The target is a MmcQ/YjbR family DNA-binding protein from Mucilaginibacter.

Target sequence: MPKTIITGKKVTDLETARKIVLAQPETEEFDHFGRPAFRIKKKRVFATLWPAENRMMVKLTPIDQSVFNSFDPAIFYPVQNKWGLDGATFVELSKVRLDMLEDVIHTAWETANTKPTKNKKL

Starting nanobody, numbered sequentially along the chain: QLQLVESGGGLVQAGGSLRLSCTASGSIDAMGWFRQGPGKEREFVASINVGSGETYYVDSVKGRFTISRDNAKNTLYLQMNSLKSEDTAVYYCAAVNWGLRRRSLHWGKGTRVTVSS

Co-folded model of the target and the binder:
């Protein structure tokens, strides 16, 4: 049976999102209360999949969240709770282009991978 | 490498006008202005999608600020009219290019706007 066809653009799905997340360096998948979750080894979770809702959650800084949300609020929007205030952001997989998805996943990965760098000169 | 260069900030009296500019060195999908006031977090002001031309504004600036773009010069403008003391902030240009493999979000260094009573 045919699925809905989106003329001119690829429709991102859960498996594609999973592949992109796992392609990030040092990334591992684990189960978080029945949802696939992803973290950098020995570091923080930066993404989860929400299969029932056909969406993804990524952890961004509040500034990065505001940028993505400002440029396309139908695709990128805050989680509606305290986590959303700290940058947790839903991604609508049925609407996101592949290049946008790759970007937001990499941004979340960079946020989780960032370590403090001390300036040694005064 | 995408670089953003802002200009046009300064001191202006309430009710006055300023025009901010931001020139980008590379390809852009969307651009916008954010601001950080004294003791506040950085907040969205206005944005424009380069492809569609759609514009977005925070409610507090609607009717007073106009975002526009000169595609030939790869330059973003913010025309700020009827300025109020609450508009005092450092204004940052931001740009996104979704086609890059690296982080697509870039920020300028900021330009200071001070609105005196």

All structures and effects on binding are computed rather than measured, and are presumably reasonable guesses.

## Round 1: W98Y and S104R

W98Y and S104R alter the binder's third recognition loop (CDR3), where Trp98 rests against target Phe68, Met100 and Asp103, and Ser104 hydrogen-bonds to that aspartate. The pair is predicted to impair binding, so the starting design remains the parent, the best design so far. The variant cannot be placed reliably on the target, and neither substitution can be singled out.

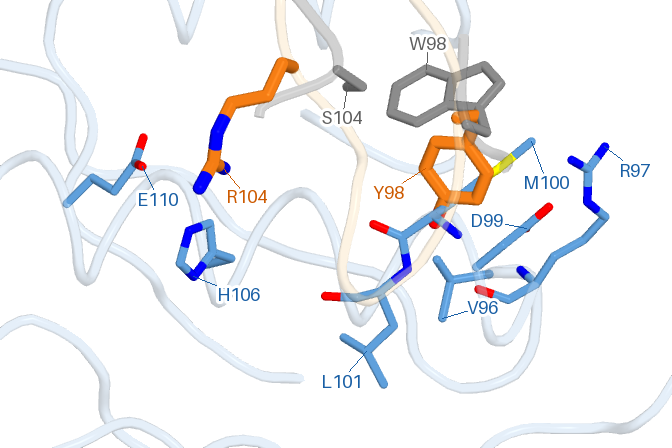
W98Y and S104R laid onto the parent's pose near target Asp99, Met100 and His106, with old side chains gray, new ones orange and target residues blue. Here and below, any dashes link polar atoms that lie close in one sampled model; the discussion ignores those that don't recur across predictions.

## Round 2: L100P

L100P replaces a CDR3 leucine that has no consistent target contact. Computed binding goes up, and the variant becomes the parent.

Pro100 only grazes target Asp99, but the binder shifts. Its Arg102 gains a salt bridge to target Asp103, its Val96 meets Val67, and its Phe44 moves from Ser70 to Ser66. Binder Ala30 and Phe34 leave target Phe71 and Val67, respectively. Proline restricts the backbone and may favor a loop shape that fits better.

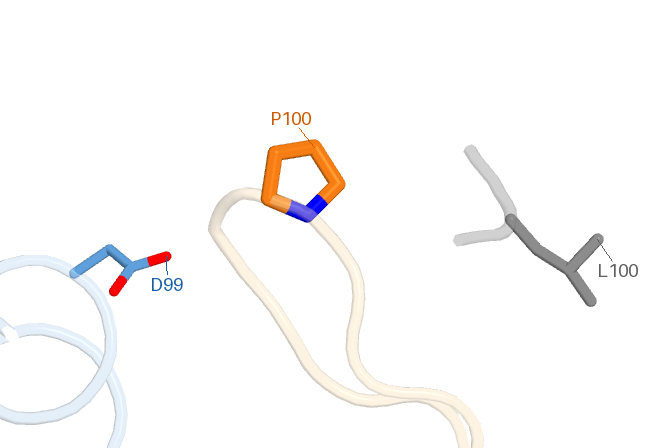
L100P beside target Asp99, with the old binder laid onto the new pose.

## Round 3: W98Y and R103S

W98Y changes a tryptophan lying against target Val67, Phe68, Phe71 and Met100. R103S removes an arginine that forms salt bridges with target Asp64 and Asp103, touches Phe68 and hydrogen-bonds to Thr107. The calculation strongly disfavors the pair, and the parent stays. No dependable pose emerges, plausibly because both smaller side chains cover less of the target's helices.

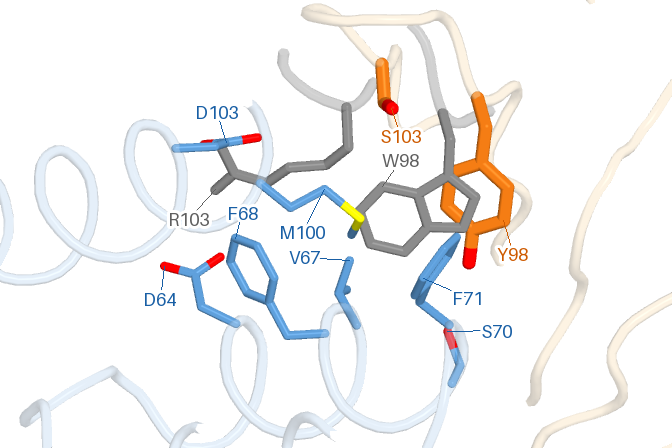
W98Y and R103S laid onto the parent's pose, with target Asp64, Phe68, Phe71, Met100 and Asp103.

## Round 4: R102M and L105G

R102M and L105G replace a binder arginine paired with target Asp103 and Glu110 and a leucine resting on target Val67. The variant underperforms badly in silico and is dropped. Its placement is uncertain, and the cause could be lost charge, lost hydrophobic contact or a loop loosened by glycine.

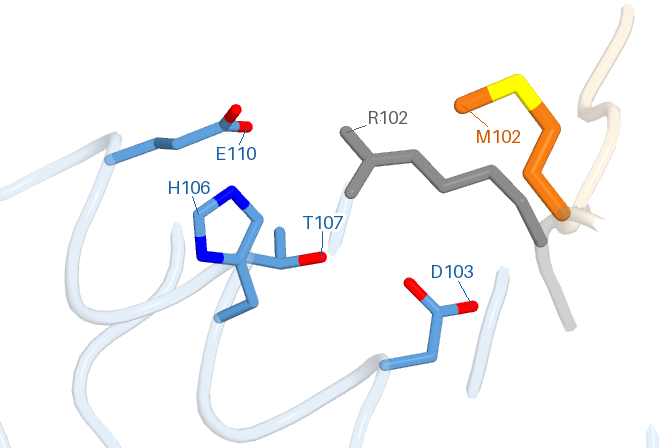
R102M with target Asp103, His106, Thr107 and Glu110.

## Round 5: Y56I

Y56I lies in the binder's CDR2 region, where Tyr56 just brushes target Asn69. The predicted effect is strongly positive, making this the new parent.

Ile56 sits against target Asn69 and Pro73, and binder Glu54 also reaches Pro73, while binder Trp98 loses target Phe68. A compact, branched hydrophobic side chain probably fits the end of this target helix better than a long aromatic one.

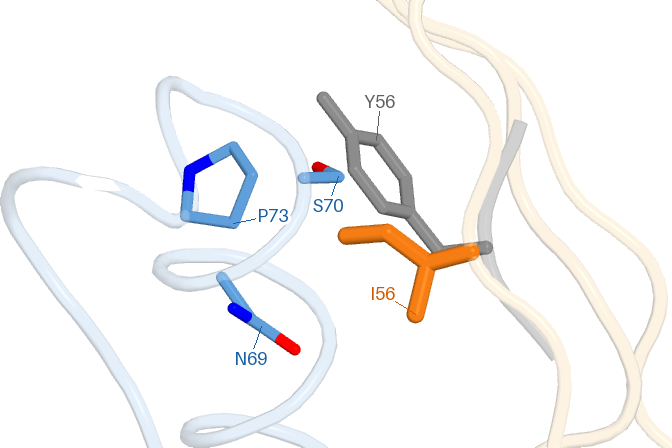
Y56I with target Asn69, Ser70 and Pro73.

## Round 6: I56Q and W98V

I56Q alters the contact with target Asn69 and Pro73, and W98V the contact with target Val67, Phe71 and Met100. Computed binding falls sharply, and the parent is kept. The variant has no well-defined pose. Glutamine is more polar than isoleucine and valine much smaller than tryptophan, so either could weaken nonpolar packing.

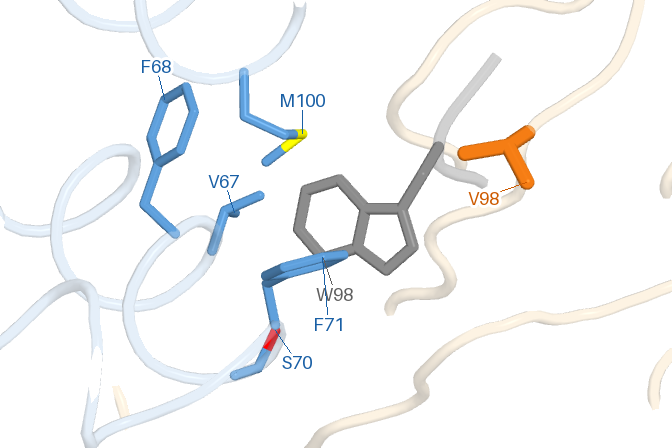
W98V laid onto the parent's pose, with target Val67, Phe68, Phe71 and Met100.

## Round 7: A30Q and W98S

A30Q enlarges a CDR1 residue that skims target Ser70, while W98S removes the ring lying on target Val67, Phe71 and Met100. Together they are predicted to impair binding severely, and neither is retained. The complex cannot be modelled with confidence. Serine seems a poor match for this hydrophobic patch, although the glutamine may contribute.

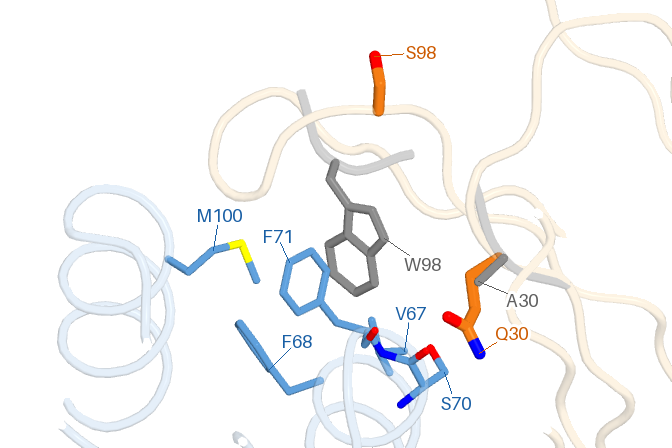
W98S and A30Q laid onto the parent's pose, with target Val67, Ser70, Phe71 and Met100.

## Round 8: E54S and I56Y

E54S replaces a CDR2 glutamate that touches target Pro73 and lies near the like charge of Asp72. I56Y restores tyrosine where isoleucine meets target Asn69 and Pro73. The combination is heavily disfavored by the calculation and is set aside.

Ser54 makes no lasting contact, and Tyr56 keeps Pro73 but not Asn69, although binder Trp98 regains target Phe68. Given round 5, the tyrosine could account for the decline, leaving the effect of removing the charge unknown.

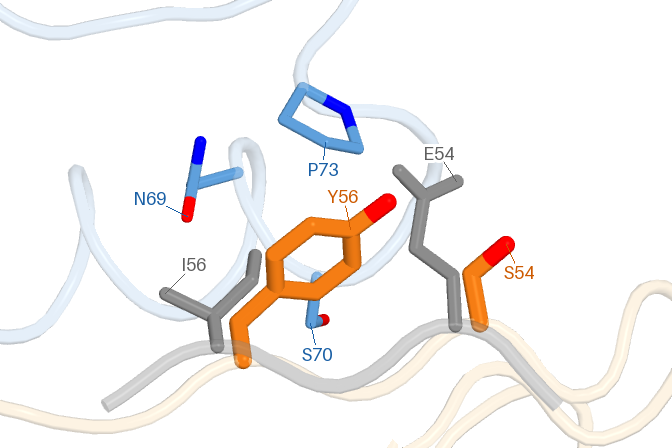
I56Y and E54S with target Asn69, Ser70 and Pro73.

## Round 9: R102N

R102N shortens and neutralizes a CDR3 residue that, in the current parent, forms a salt bridge with target Glu110. The predicted effect is strongly negative, so arginine stays.

Asn102 has no stable partner, and the pose moves. Neighboring binder Arg103 loses its salt bridge to target Asp64, its backbone hydrogen bond to Asp103 and its packing against Thr107. Arg102 may therefore help position the loop, beyond any contact of its own.

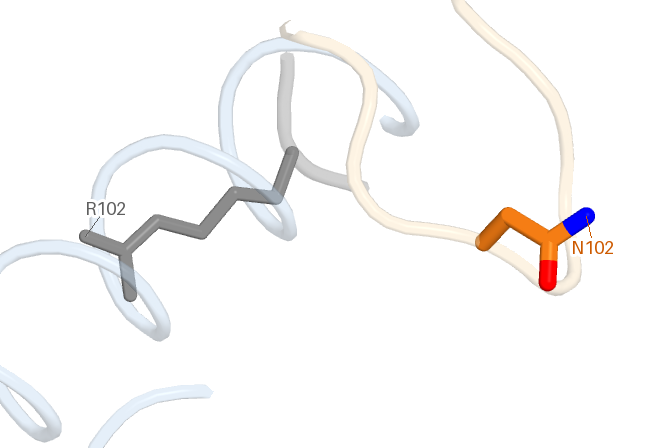
R102N with the old binder laid onto the new pose and no target residue near enough to draw.

## Round 10: P100Q and R102H

P100Q replaces the proline that grazes target Asp99, and R102H the arginine paired with target Glu110. This variant underperforms the parent by a wide margin in silico and is discarded. No trustworthy pose is found. A more flexible loop and the shorter, mostly neutral histidine are both plausible causes.

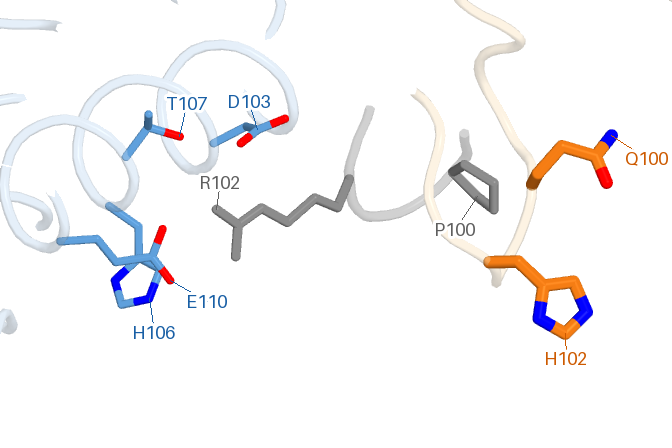
R102H and P100Q laid onto the parent's pose, with target Asp103, His106, Thr107 and Glu110.

## Round 11: R103S

R103S, now made alone, removes a side chain that bridges target Asp64 and Asp103, lies against Phe68 and hydrogen-bonds to Thr107. Computed binding drops steeply, leaving the parent unchanged. The variant has no reliable placement, and serine is probably too small to fill this site between the target's helices. This substitution could by itself explain round 3.

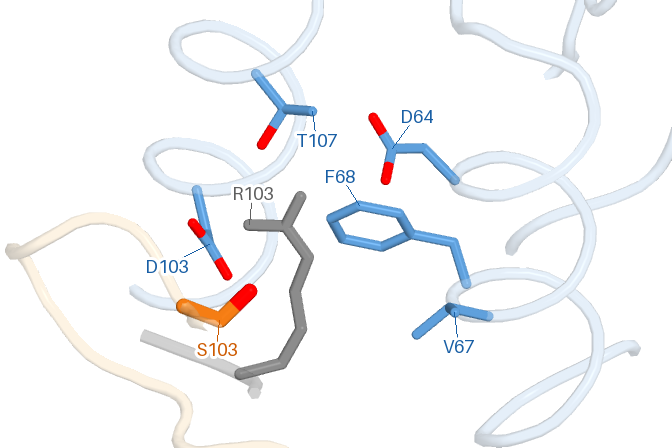
R103S with target Asp64, Val67, Phe68, Asp103 and Thr107.

## Round 12: I56T

I56T puts a smaller, more polar residue where isoleucine meets target Asn69 and Pro73. It is predicted to impair binding and is not kept. Thr56 only brushes Asn69 and no longer reaches Pro73. Both residues are branched, so isoleucine's extra nonpolar bulk appears to matter.

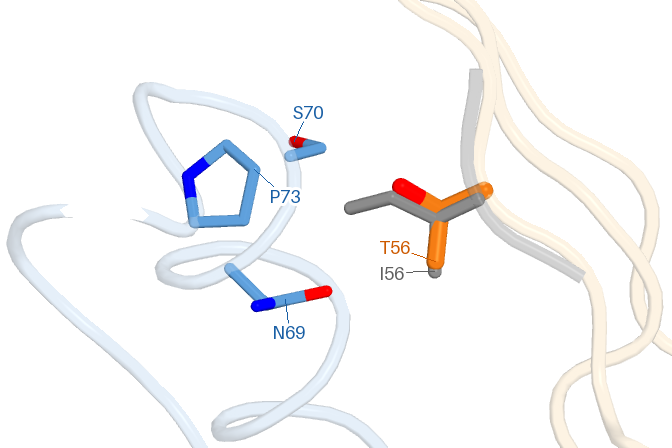
I56T with target Asn69, Ser70 and Pro73.

## Round 13: G99K

G99K adds a long, positive side chain at a CDR3 glycine in marginal contact with target Asp99. The calculation strongly disfavors it, and glycine is retained. Lys99 finds no steady partner, and the contacts do not explain so large an effect. The loop may need a backbone shape that glycine adopts most easily.

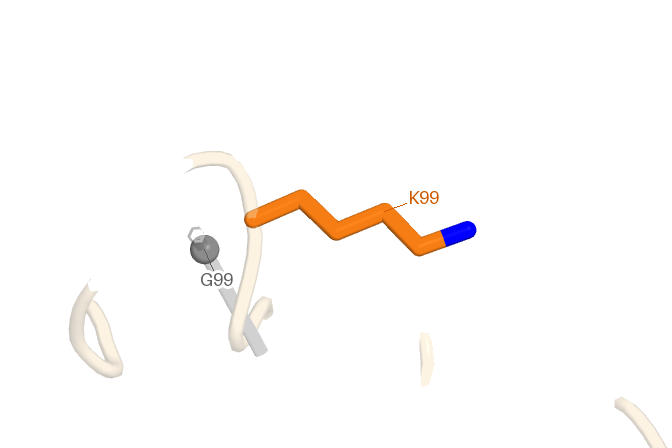
G99K, with no target residue close enough to be shown.

## Round 14: G99H and R102Y

G99H and R102Y place rings at the glycine beside target Asp99 and the arginine paired with target Glu110. The predicted effect is large and negative, so the parent stands.

Neither new residue engages the target consistently, and binder Arg103 loses the same interactions with target Asp64, Asp103 and Thr107 as in round 9. That pattern points to the loss of Arg102, though round 13 suggests that replacing the glycine also carries a cost.

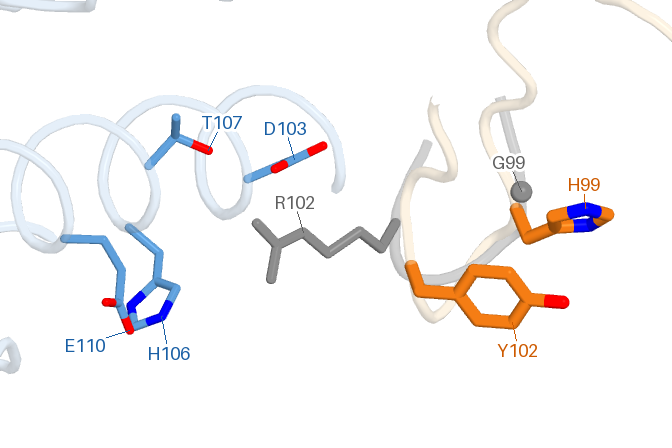
R102Y and G99H with target Asp103, His106, Thr107 and Glu110.

## Round 15: V96I and R103H

V96I enlarges a CDR3 residue resting on target Val67, and R103H replaces the arginine that engages target Asp64, Phe68, Asp103 and Thr107. The variant outperforms the parent in silico and takes its place.

Ile96 stays on Val67, while His103 lies against target Val67, Phe68 and Asp103 and hydrogen-bonds to the aspartate, with the backbone bond preserved. Binder Ser47 and Trp98 gain contact with target Ser70, and binder Arg101 with target Asp99. The salt bridges from binder positions 102 and 103 are gone, suggesting that packing and hydrogen bonds can stand in for them. Neither substitution can be credited separately.

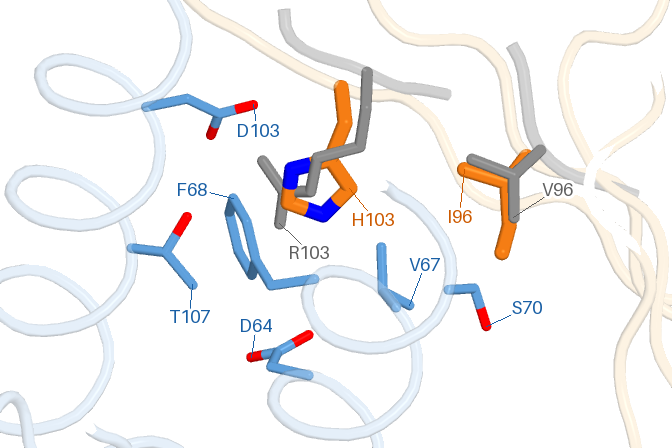
R103H and V96I with target Asp64, Val67, Phe68, Ser70 and Asp103.

## Round 16: P100K

P100K exchanges the proline that lightly touches target Asp99 for a flexible, positive residue. Computed binding goes down sharply, and proline is kept.

Lys100 merely skims target Asp103, and the binder shifts. Its Ala30, Phe34 and Phe44 return to their starting contacts with target Phe71, Val67 and Ser70, while its Ser47 and Asn49 lose hydrogen bonds to Ser70. This partial reversal of round 2 supports the idea that proline sets the pose through loop shape.

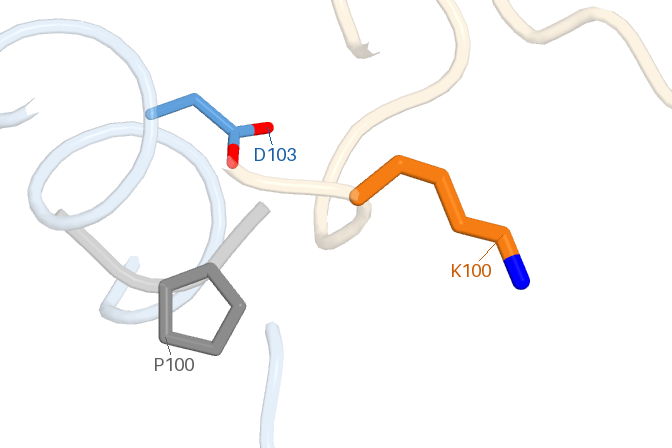
P100K beside target Asp103, with the old binder laid onto the new pose.

## Overall result

The best design in the series is the round 15 variant, carrying Y56I, V96I, L100P and R103H. It is predicted to bind far better than the start, and its interface is modelled with confidence.

Final sequence: QLQLVESGGGLVQAGGSLRLSCTASGSIDAMGWFRQGPGKEREFVASINVGSGETIYVDSVKGRFTISRDNAKNTLYLQMNSLKSEDTAVYYCAAINWGPRRHSLHWGKGTRVTVSS

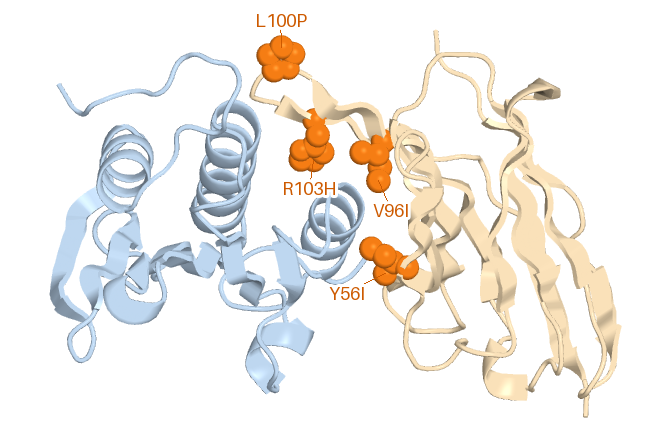
The whole final complex, with the target pale blue, the binder pale orange and side chains that differ from the start as orange spheres.

## What the target wants from a binder

The predictions favor hydrophobic coverage of the target helix from Ile63 to Phe71. Binder Phe34, Phe44 and Trp107 cover target Ile63 and Ser66, binder Ile96 and Leu105 meet Val67, and the large ring of binder Trp98 spans target Ser70, Phe71 and Met100. At the helix end, binder Ser47 and Asn49 supply hydrogen bonds, and a compact nonpolar residue at binder position 56 suits target Asn69 and Pro73, with isoleucine preferred to tyrosine or threonine.

Along the acidic target helix that carries Asp103, the calculation favors a residue at binder position 103 that can both pack and hydrogen-bond, either arginine or, alongside Ile96, histidine. It also favors binder Arg102, which contacts target His106 in the best design, while binder Arg101 lies on target Asp99 and Glu102. Binder Gly99 and Pro100 are preferred despite making little contact, probably because they shape the loop.

The predictions argue against serine at binder position 103, against replacing Arg102, and against lysine at 99 or 100, even with target acids nearby. Smaller residues at binder position 98 and glycine at 105 also look unfavorable, although these appear only in combination with other substitutions.